The target is an HPr family phosphocarrier protein from Lachnospiraceae. Its site combines a short helical stretch, made of hydrophobic residues and serines, with neighbouring strands and loops rich in lysine.

Target sequence: MKKESIEILAPEGLHARPAGVIVKEAAKFASEIKLAKGAKEVNAKKLISVLSLGAKKGEVVVLTVEGADEDAAFDKIKTLILEAE

Starting antibody Fv: VH: EVQLQESGPSLVKPSQTLSLTCSVTGDSISRHAFSWIRKFPGNKLEYMGYILNDGSAGYHPSLKSRISITRDTSKNQHYLQLSSVTTEDTATYYCANALLEYWGEGTLVTVSA VL: DIVLTQSPATLSVTPGDSVSLSCRASQSISNDLHWYQQKSHESPRLLIKYASTLMSGIPSRFSGSGSGTDFTLSINSVETEDFGMYFCQQDYNDKFTFGGGTKLEIK

Structure prediction before any mutation:
Amino acid sequence: MKKESIEILAPEGLHARPAGVIVKEAAKFASEIKLAKGAKEVNAKKLISVLSLGAKKGEVVVLTVEGADEDAAFDKIKTLILEAE
Amino acid sequence: EVQLQESGPSLVKPSQTLSLTCSVTGDSISRHAFSWIRKFPGNKLEYMGYILNDGSAGYHPSLKSRISITRDTSKNQHYLQLSSVTTEDTATYYCANALLEYWGEGTLVTVSA
Amino acid sequence: DIVLTQSPATLSVTPGDSVSLSCRASQSISNDLHWYQQKSHESPRLLIKYASTLMSGIPSRFSGSGSGTDFTLSINSVETEDFGMYFCQQDYNDKFTFGGGTKLEIK
Repeated sequence: MKKESIEILAPEGLHARPAGVIVKEAAKFASEIKLAKGAKEVNAKKLISVLSLGAKKGEVVVLTVEGADEDAAFDKIKTLILEAE
Repeated sequence: EVQLQESGPSLVKPSQTLSLTCSVTGDSISRHAFSWIRKFPGNKLEYMGYILNDGSAGYHPSLKSRISITRDTSKNQHYLQLSSVTTEDTATYYCANALLEYWGEGTLVTVSA
Repeated sequence: DIVLTQSPATLSVTPGDSVSLSCRASQSISNDLHWYQQKSHESPRLLIKYASTLMSGIPSRFSGSGSGTDFTLSINSVETEDFGMYFCQQDYNDKFTFGGGTKLEIK
């Protein structure tokens, strides 16, 4: 299992465009991929779920990845969150 | 907290377009995603579709040819339109946040000649 | 579509009885199953998220269990305020579906 806190840098937060990119890439991995903000934790492979976090610029999300391909999945999804526009 | 309230006509004639409003208070709709759900007589719930924080929408396939979900961020409202209604569209209509964690009060719409 | 089948359709009990409500999915949905209560003239109220996570403000007599295809909502010592409809709902995919409901009524 890999787990890390990541600050949202995207000016408009994890809105539909970056959320869509994250979800599409997350779906390619076998690992379970979760995003959390505060007490709310959601499946990162589901667009509506990721948008429901309402993660804004400057807020912190916790990325949790567990599974056979967790290293590759974690690195890819973390990069997408950090590079979200 | 975020609160939701449905409004619109309670009676619609067959073949007309049903139009409902979800008014949102407590936060900007541009930061959230929302859903529409209806409950038929006999307690059957049907998910209708969603609208995302960027205004894009997705619909249940059985409704896709007749449904439109839109918004006006300046009024902090989203809208449901269902065209070509029949008596089978008689239901209580709810708006909710995307994950159905909190719901509006619902509004009963009767489709009758 | 993922079909959720709830049983029984109606459950008649005396206050103080303990009960279990079943929801079966037509395919594995992991733990992406949620339970709602709806009393007469009210909106649905989320009780249990992700099969077993009790929502804040929901009495501890409610609990949920299961994963994959078979899920259970349990009410330990039913109170008069618990009578009403109970629905399961899945969000394993973006095409959310609901079960047909179980009516919990006084015997």

All structures and outcomes here come from computed models and interface scoring, not from experiments. Binder residues are marked HC (heavy chain) or LC (light chain), and unmarked residues belong to the target. Numbering runs sequentially along each chain.

At the start, which serves as the current lead, HC Y50, HC L99, LC D94 and LC F96 gather around I48. LC D32 and LC D91 form salt bridges with K46.

## Trial 1

How does the start respond to HC Y50H, HC E101R and LC D32N?

Result: The variant is inferior by the score, and no reliable pose emerges. HC Y50 lay against I48, while HC E101 paired with K40 and LC D32 with K46. Reversing one negative charge and neutralising the other probably suits these lysines poorly.

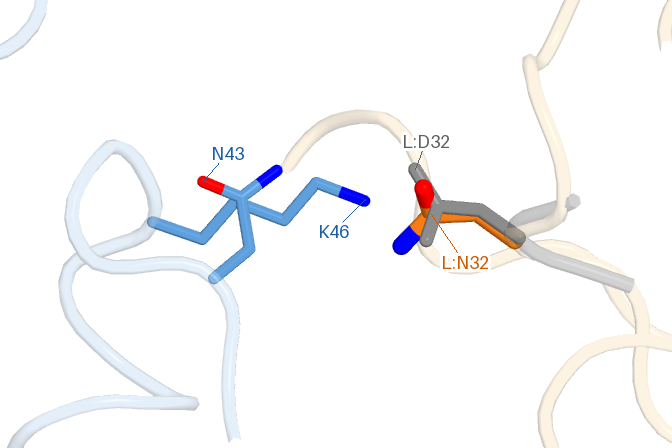
LC D32N near N43 and K46, overlaid on the earlier pose, with the old side chain gray, the new one orange and target residues blue. Throughout, dashed lines are the polar contacts of just the one model drawn; the description keeps to bonds found in a majority of the models.

## Trial 2

What do HC A98Y and LC Y50D do?

Result: By the model, this design is far more likely to bind, and it becomes the current lead. HC A98 only grazed I48, whereas the broad tyrosine ring covers I48, S49 and S52. LC Y50 brushed E41 and V42, and its replacement forms a salt bridge with K34. Either gain could matter.

The pose also moves. HC R31 gains a backbone hydrogen bond with K40, and HC A33 and HC L52 settle against S52. HC L99 loses its packing on S49, as does LC F96 on I48.

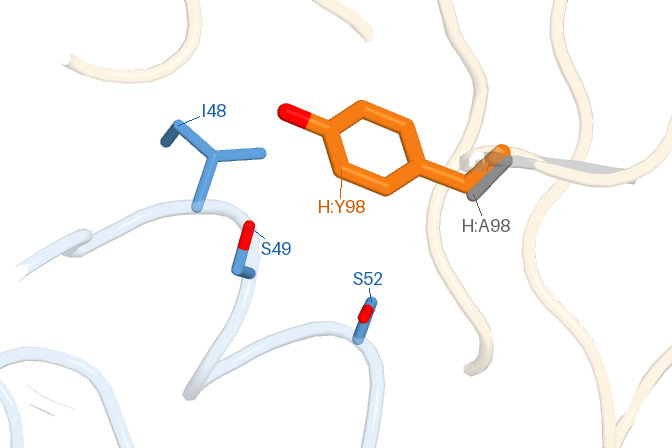
HC A98Y with I48, S49 and S52, the old binder overlaid on the new pose.

## Trial 3

What follows from HC R31K, HC Y98D and LC D50T?

Result: The design is far inferior by the score and cannot be placed with confidence. The changes touch the hydrogen bond to K40, the ring over the helix and the salt bridge to K34. A charged aspartate beside nonpolar I48 is one likely cost.

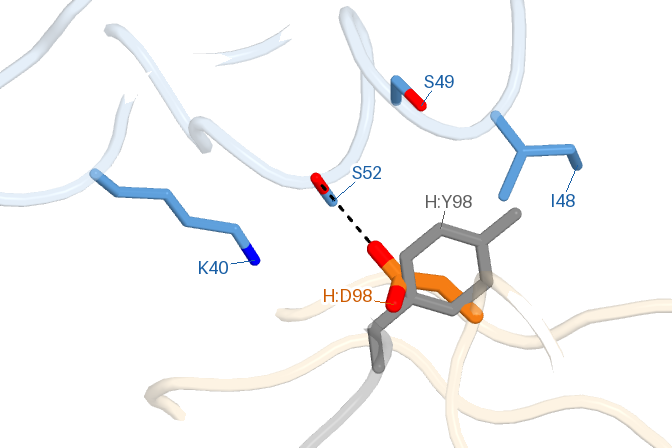
HC Y98D with K40, I48, S49 and S52.

## Trial 4

How do HC L52N, HC N53H and HC L99A fare together?

Result: The model rates binding much less likely and finds no dependable pose. HC L52 rested on L51 and S52, HC N53 on G54, and HC L99 lightly met E41, V42 and S49. Replacing both leucines plausibly removes useful nonpolar surface.

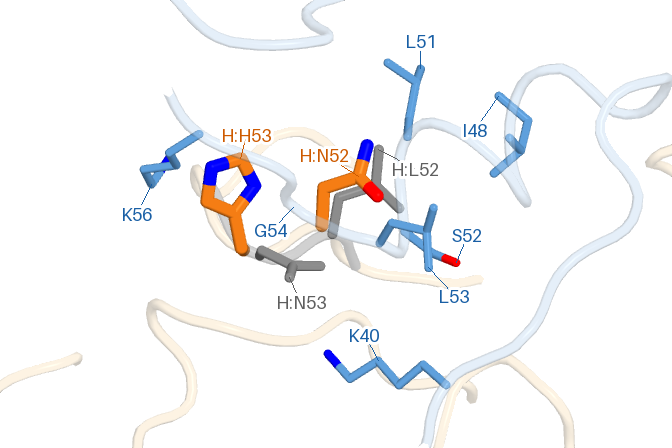
HC N53H and HC L52N near L51, S52 and G54, overlaid on the earlier pose.

## Trial 5

What happens with HC A33Y and LC D94N?

Result: This pair is far inferior by the score, with the pose uncertain. In the current lead, LC D94 packs against K46 and I48 and hydrogen-bonds to S49 and the backbone of L47, I48 and S49. Backbone NH groups at the start of a helix welcome a carboxylate, so neutral asparagine may be a weak substitute. Tyrosine could also crowd S52, where HC A33 sat.

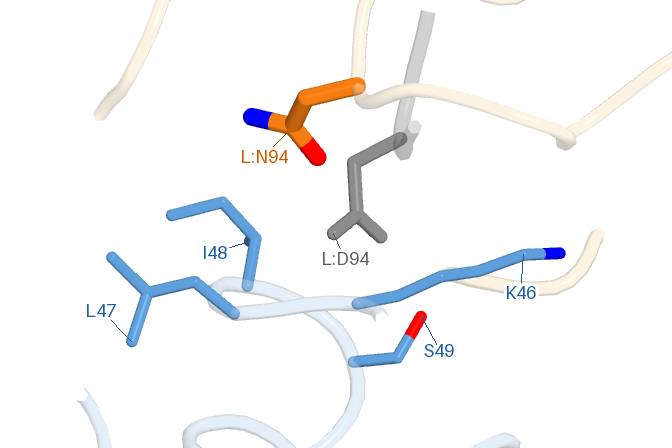
LC D94N with K46, L47, I48 and S49, overlaid on the earlier pose.

## Trial 6

Where do HC N53Q, LC S30D and LC Y92K leave the design?

Result: It is more likely to bind, by the model, and all three changes enter the current lead. HC N53 lay against G54. The longer glutamine instead packs on S52 and hydrogen-bonds to its backbone, which may explain the gain. LC K92 just reaches K46, where the tyrosine had no stable contact, and LC position 30 has none before or after.

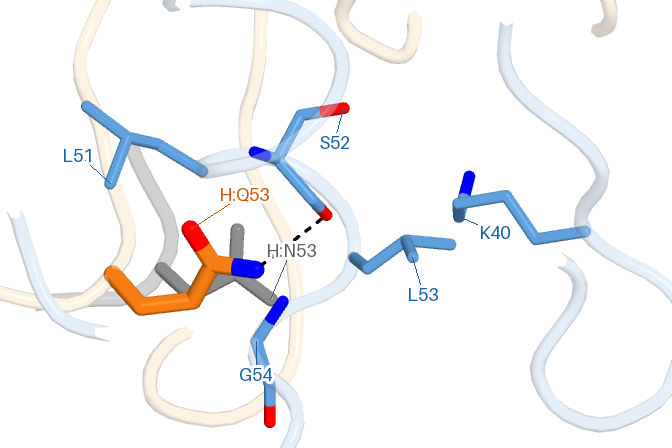
HC N53Q with L51, S52, L53 and G54.

## Trial 7

What is the effect of HC Y50E and LC D94T?

Result: Binding becomes far less likely, by the model, and no trustworthy pose is found. Glutamate puts a charge where HC Y50 covered I48. Threonine is neutral and branched, and probably cannot reproduce the hydrogen bonds of LC D94 to the helix.

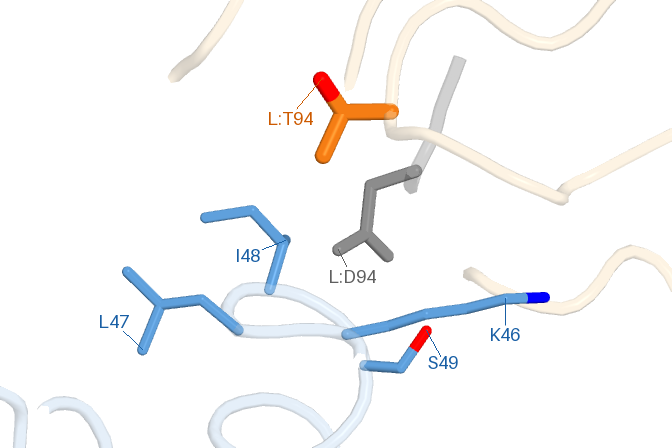
LC D94T with K46, L47, I48 and S49, overlaid on the earlier pose.

## Trial 8

How do LC N93W and LC D94L compare with the current lead?

Result: By the score they are far inferior, and the binder has no clear placement. LC N93 only skimmed K46, so the effect of tryptophan is hard to judge. Leucine might seem suited to I48, but its side chain cannot accept the hydrogen bonds that LC D94 did.

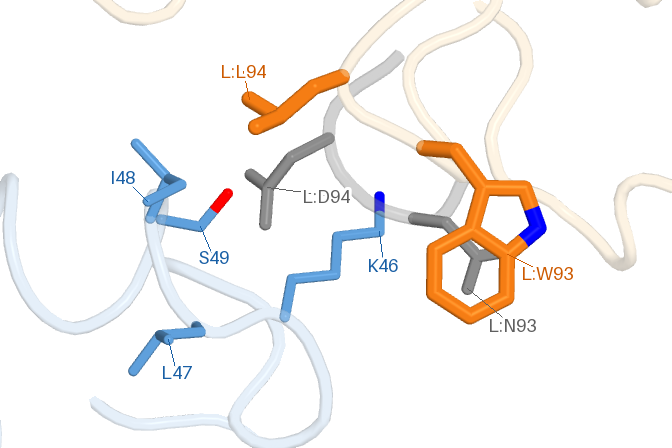
LC D94L and LC N93W with K46, L47, I48 and S49, overlaid on the earlier pose.

## Trial 9

What comes of HC S30T and LC D32E?

Result: The variant is superior by the score and takes over as the current lead. HC T30 lightly touches K56, where serine made no lasting contact. LC E32 keeps the salt bridge to K46. Its extra reach may improve the geometry, though such similar contacts do not really explain the gain.

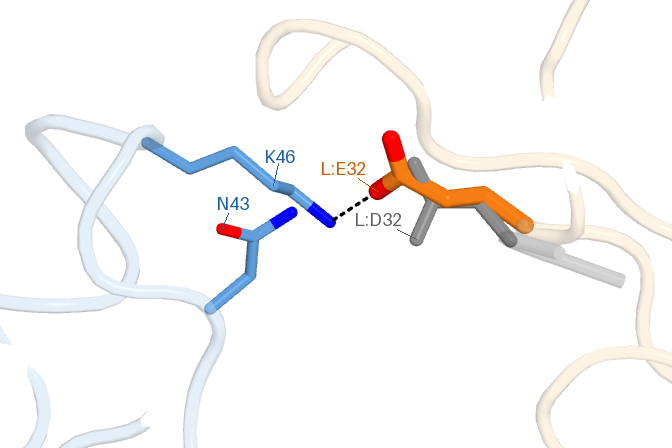
LC D32E with N43 and K46.

## Trial 10

What does the model make of HC T30W and HC Y98T?

Result: It finds the design far less likely to bind. HC W30 merely grazes K56, as threonine did. HC T98 keeps the packing on I48 but not on S49 or S52, suggesting it is too small. The pose shifts, breaking the links from HC R31 to K40, LC N31 to the target's E32, and LC D50 to K34.

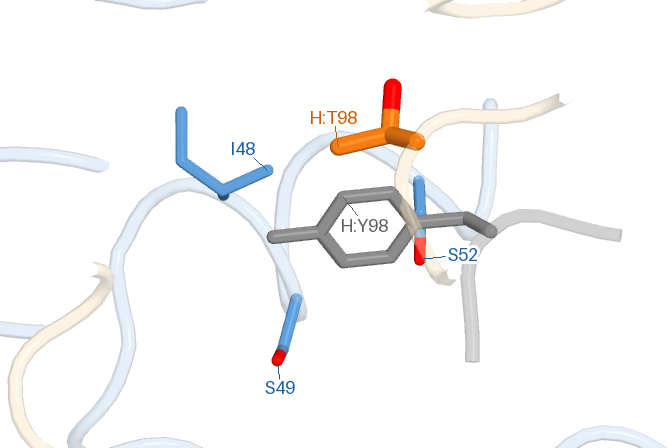
HC Y98T with I48, S49 and S52.

## Trial 11

How does the design take HC H32N, HC Y50K and HC L99F?

Result: It is far inferior by the score, without a credible pose. HC H32 and HC L99 made only light contacts, around K40 to V42 and S49. Lysine at HC position 50 trades a ring on I48 for positive charge facing an already lysine-rich site, a plausible penalty.

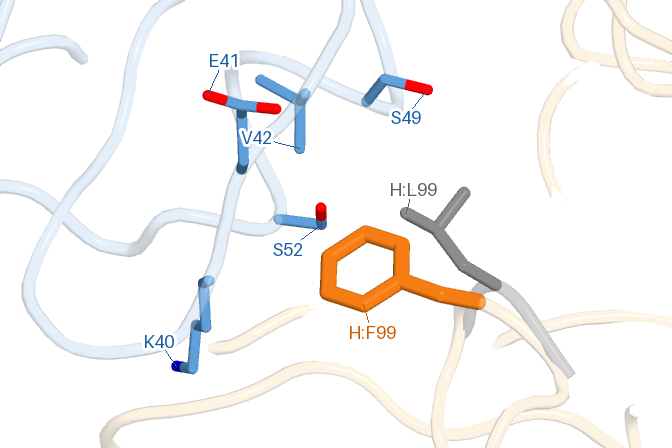
HC L99F near E41, V42 and S49, overlaid on the earlier pose.

## Trial 12

What happens with HC Y98V and HC L99V?

Result: The model makes this variant much less likely to bind. HC V98 only brushes I48 and S52, and HC V99 only S49, so hydrophobicity without reach seems insufficient. LC E32 gains packing on K46, but LC D50 loses its salt bridge to K34. Backbone hydrogen bonds from LC D91 to K46 and from LC D94 to S49 also go.

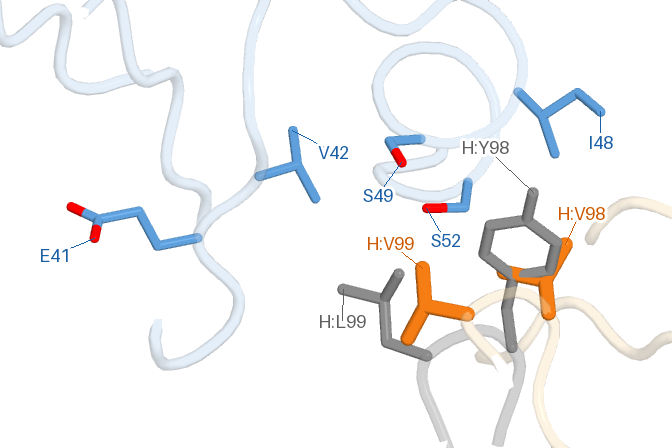
HC Y98V and HC L99V with E41, V42, I48, S49 and S52.

## Trial 13

How do LC D50Q and LC D94Q perform?

Result: The score marks them as far inferior, and the pose is unresolved. Glutamine can hydrogen-bond, but lacks the charge that paired LC D50 with K34. It may also be too long to fit against L47 to S49 as LC D94 did.

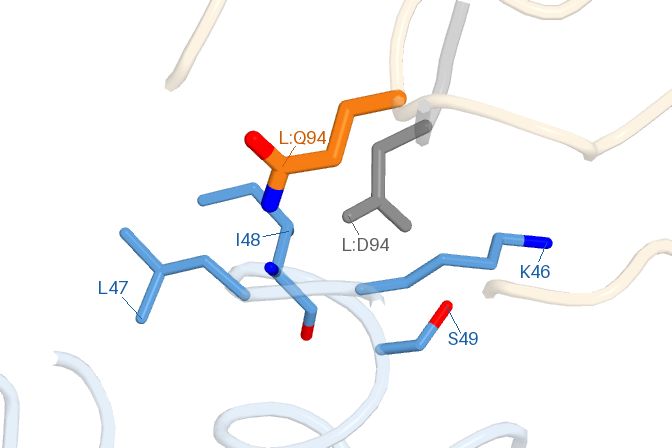
LC D94Q with K46, L47, I48 and S49, overlaid on the earlier pose.

## Trial 14

What do HC H32D and HC Y98F bring?

Result: The design is less likely to bind, by the model. HC D32 turns a light touch on K40 into a salt bridge, and HC F98 still covers I48, S49 and S52. These contacts do not account for the decline. The missing hydroxyl or the cost of shielding a new charge from water could contribute.

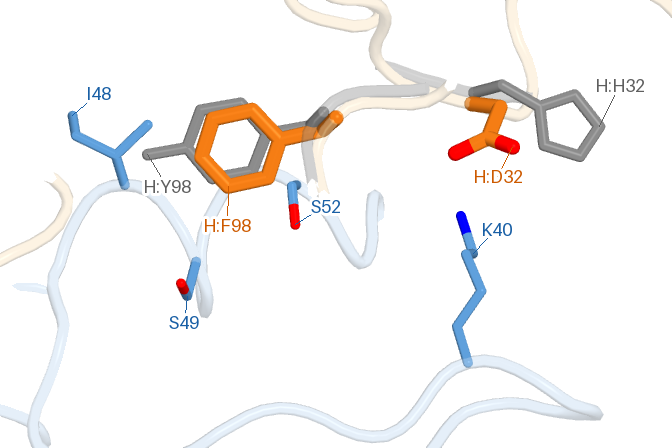
HC Y98F and HC H32D with K40, I48, S49 and S52.

## Trial 15

What is the outcome of HC H32G and HC Y98A?

Result: The variant is far inferior by the score. HC G32 has no stable contact, and HC A98 scarcely reaches I48, probably leaving the helix underpacked. The pose moves and HC L99 gains packing on S52. However, HC A33 loses its packing there, HC Q53 its hydrogen bond to S52, and HC R31 its bond to K40.

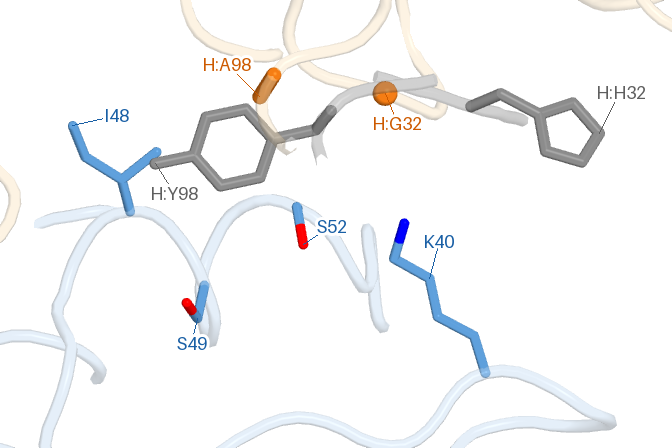
HC Y98A and HC H32G with K40, I48, S49 and S52.

## What the target wants

The best design comes from trial 9 and carries HC S30T, HC N53Q, HC A98Y, LC S30D, LC D32E, LC Y50D and LC Y92K. It is far superior to the start by the score, with a confidently predicted interface.

Final sequence: VH: EVQLQESGPSLVKPSQTLSLTCSVTGDSITRHAFSWIRKFPGNKLEYMGYILQDGSAGYHPSLKSRISITRDTSKNQHYLQLSSVTTEDTATYYCANYLLEYWGEGTLVTVSA VL: DIVLTQSPATLSVTPGDSVSLSCRASQSIDNELHWYQQKSHESPRLLIKDASTLMSGIPSRFSGSGSGTDFTLSINSVETEDFGMYFCQQDKNDKFTFGGGTKLEIK

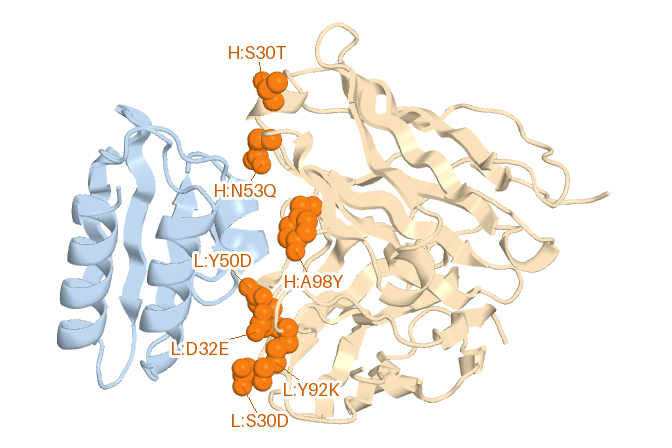
The whole final complex, with the target pale blue, the binder pale orange and side chains that differ from the start as orange spheres.

Every trial combined changes, so individual roles are inferred. The predictions favor covering the helix with tyrosine at HC 98 over I48, S49 and S52, tyrosine at HC 50 on I48, and leucine at HC 52 on L51. At S52, they favor a small HC A33 and a hydrogen-bonding HC Q53.

They also favor well-placed carboxylates: LC D94 against L47 to S49, LC E32 and LC D91 at K46, and LC D50 at K34. HC R31 and LC N31 add hydrogen bonds to K40 and the target's E32.

The predictions argue against shrinking HC Y98, putting a charge at HC 50, or neutralising LC D94 and LC D50. An extra salt bridge, as HC D32 made with K40, does not guarantee a better modelled design.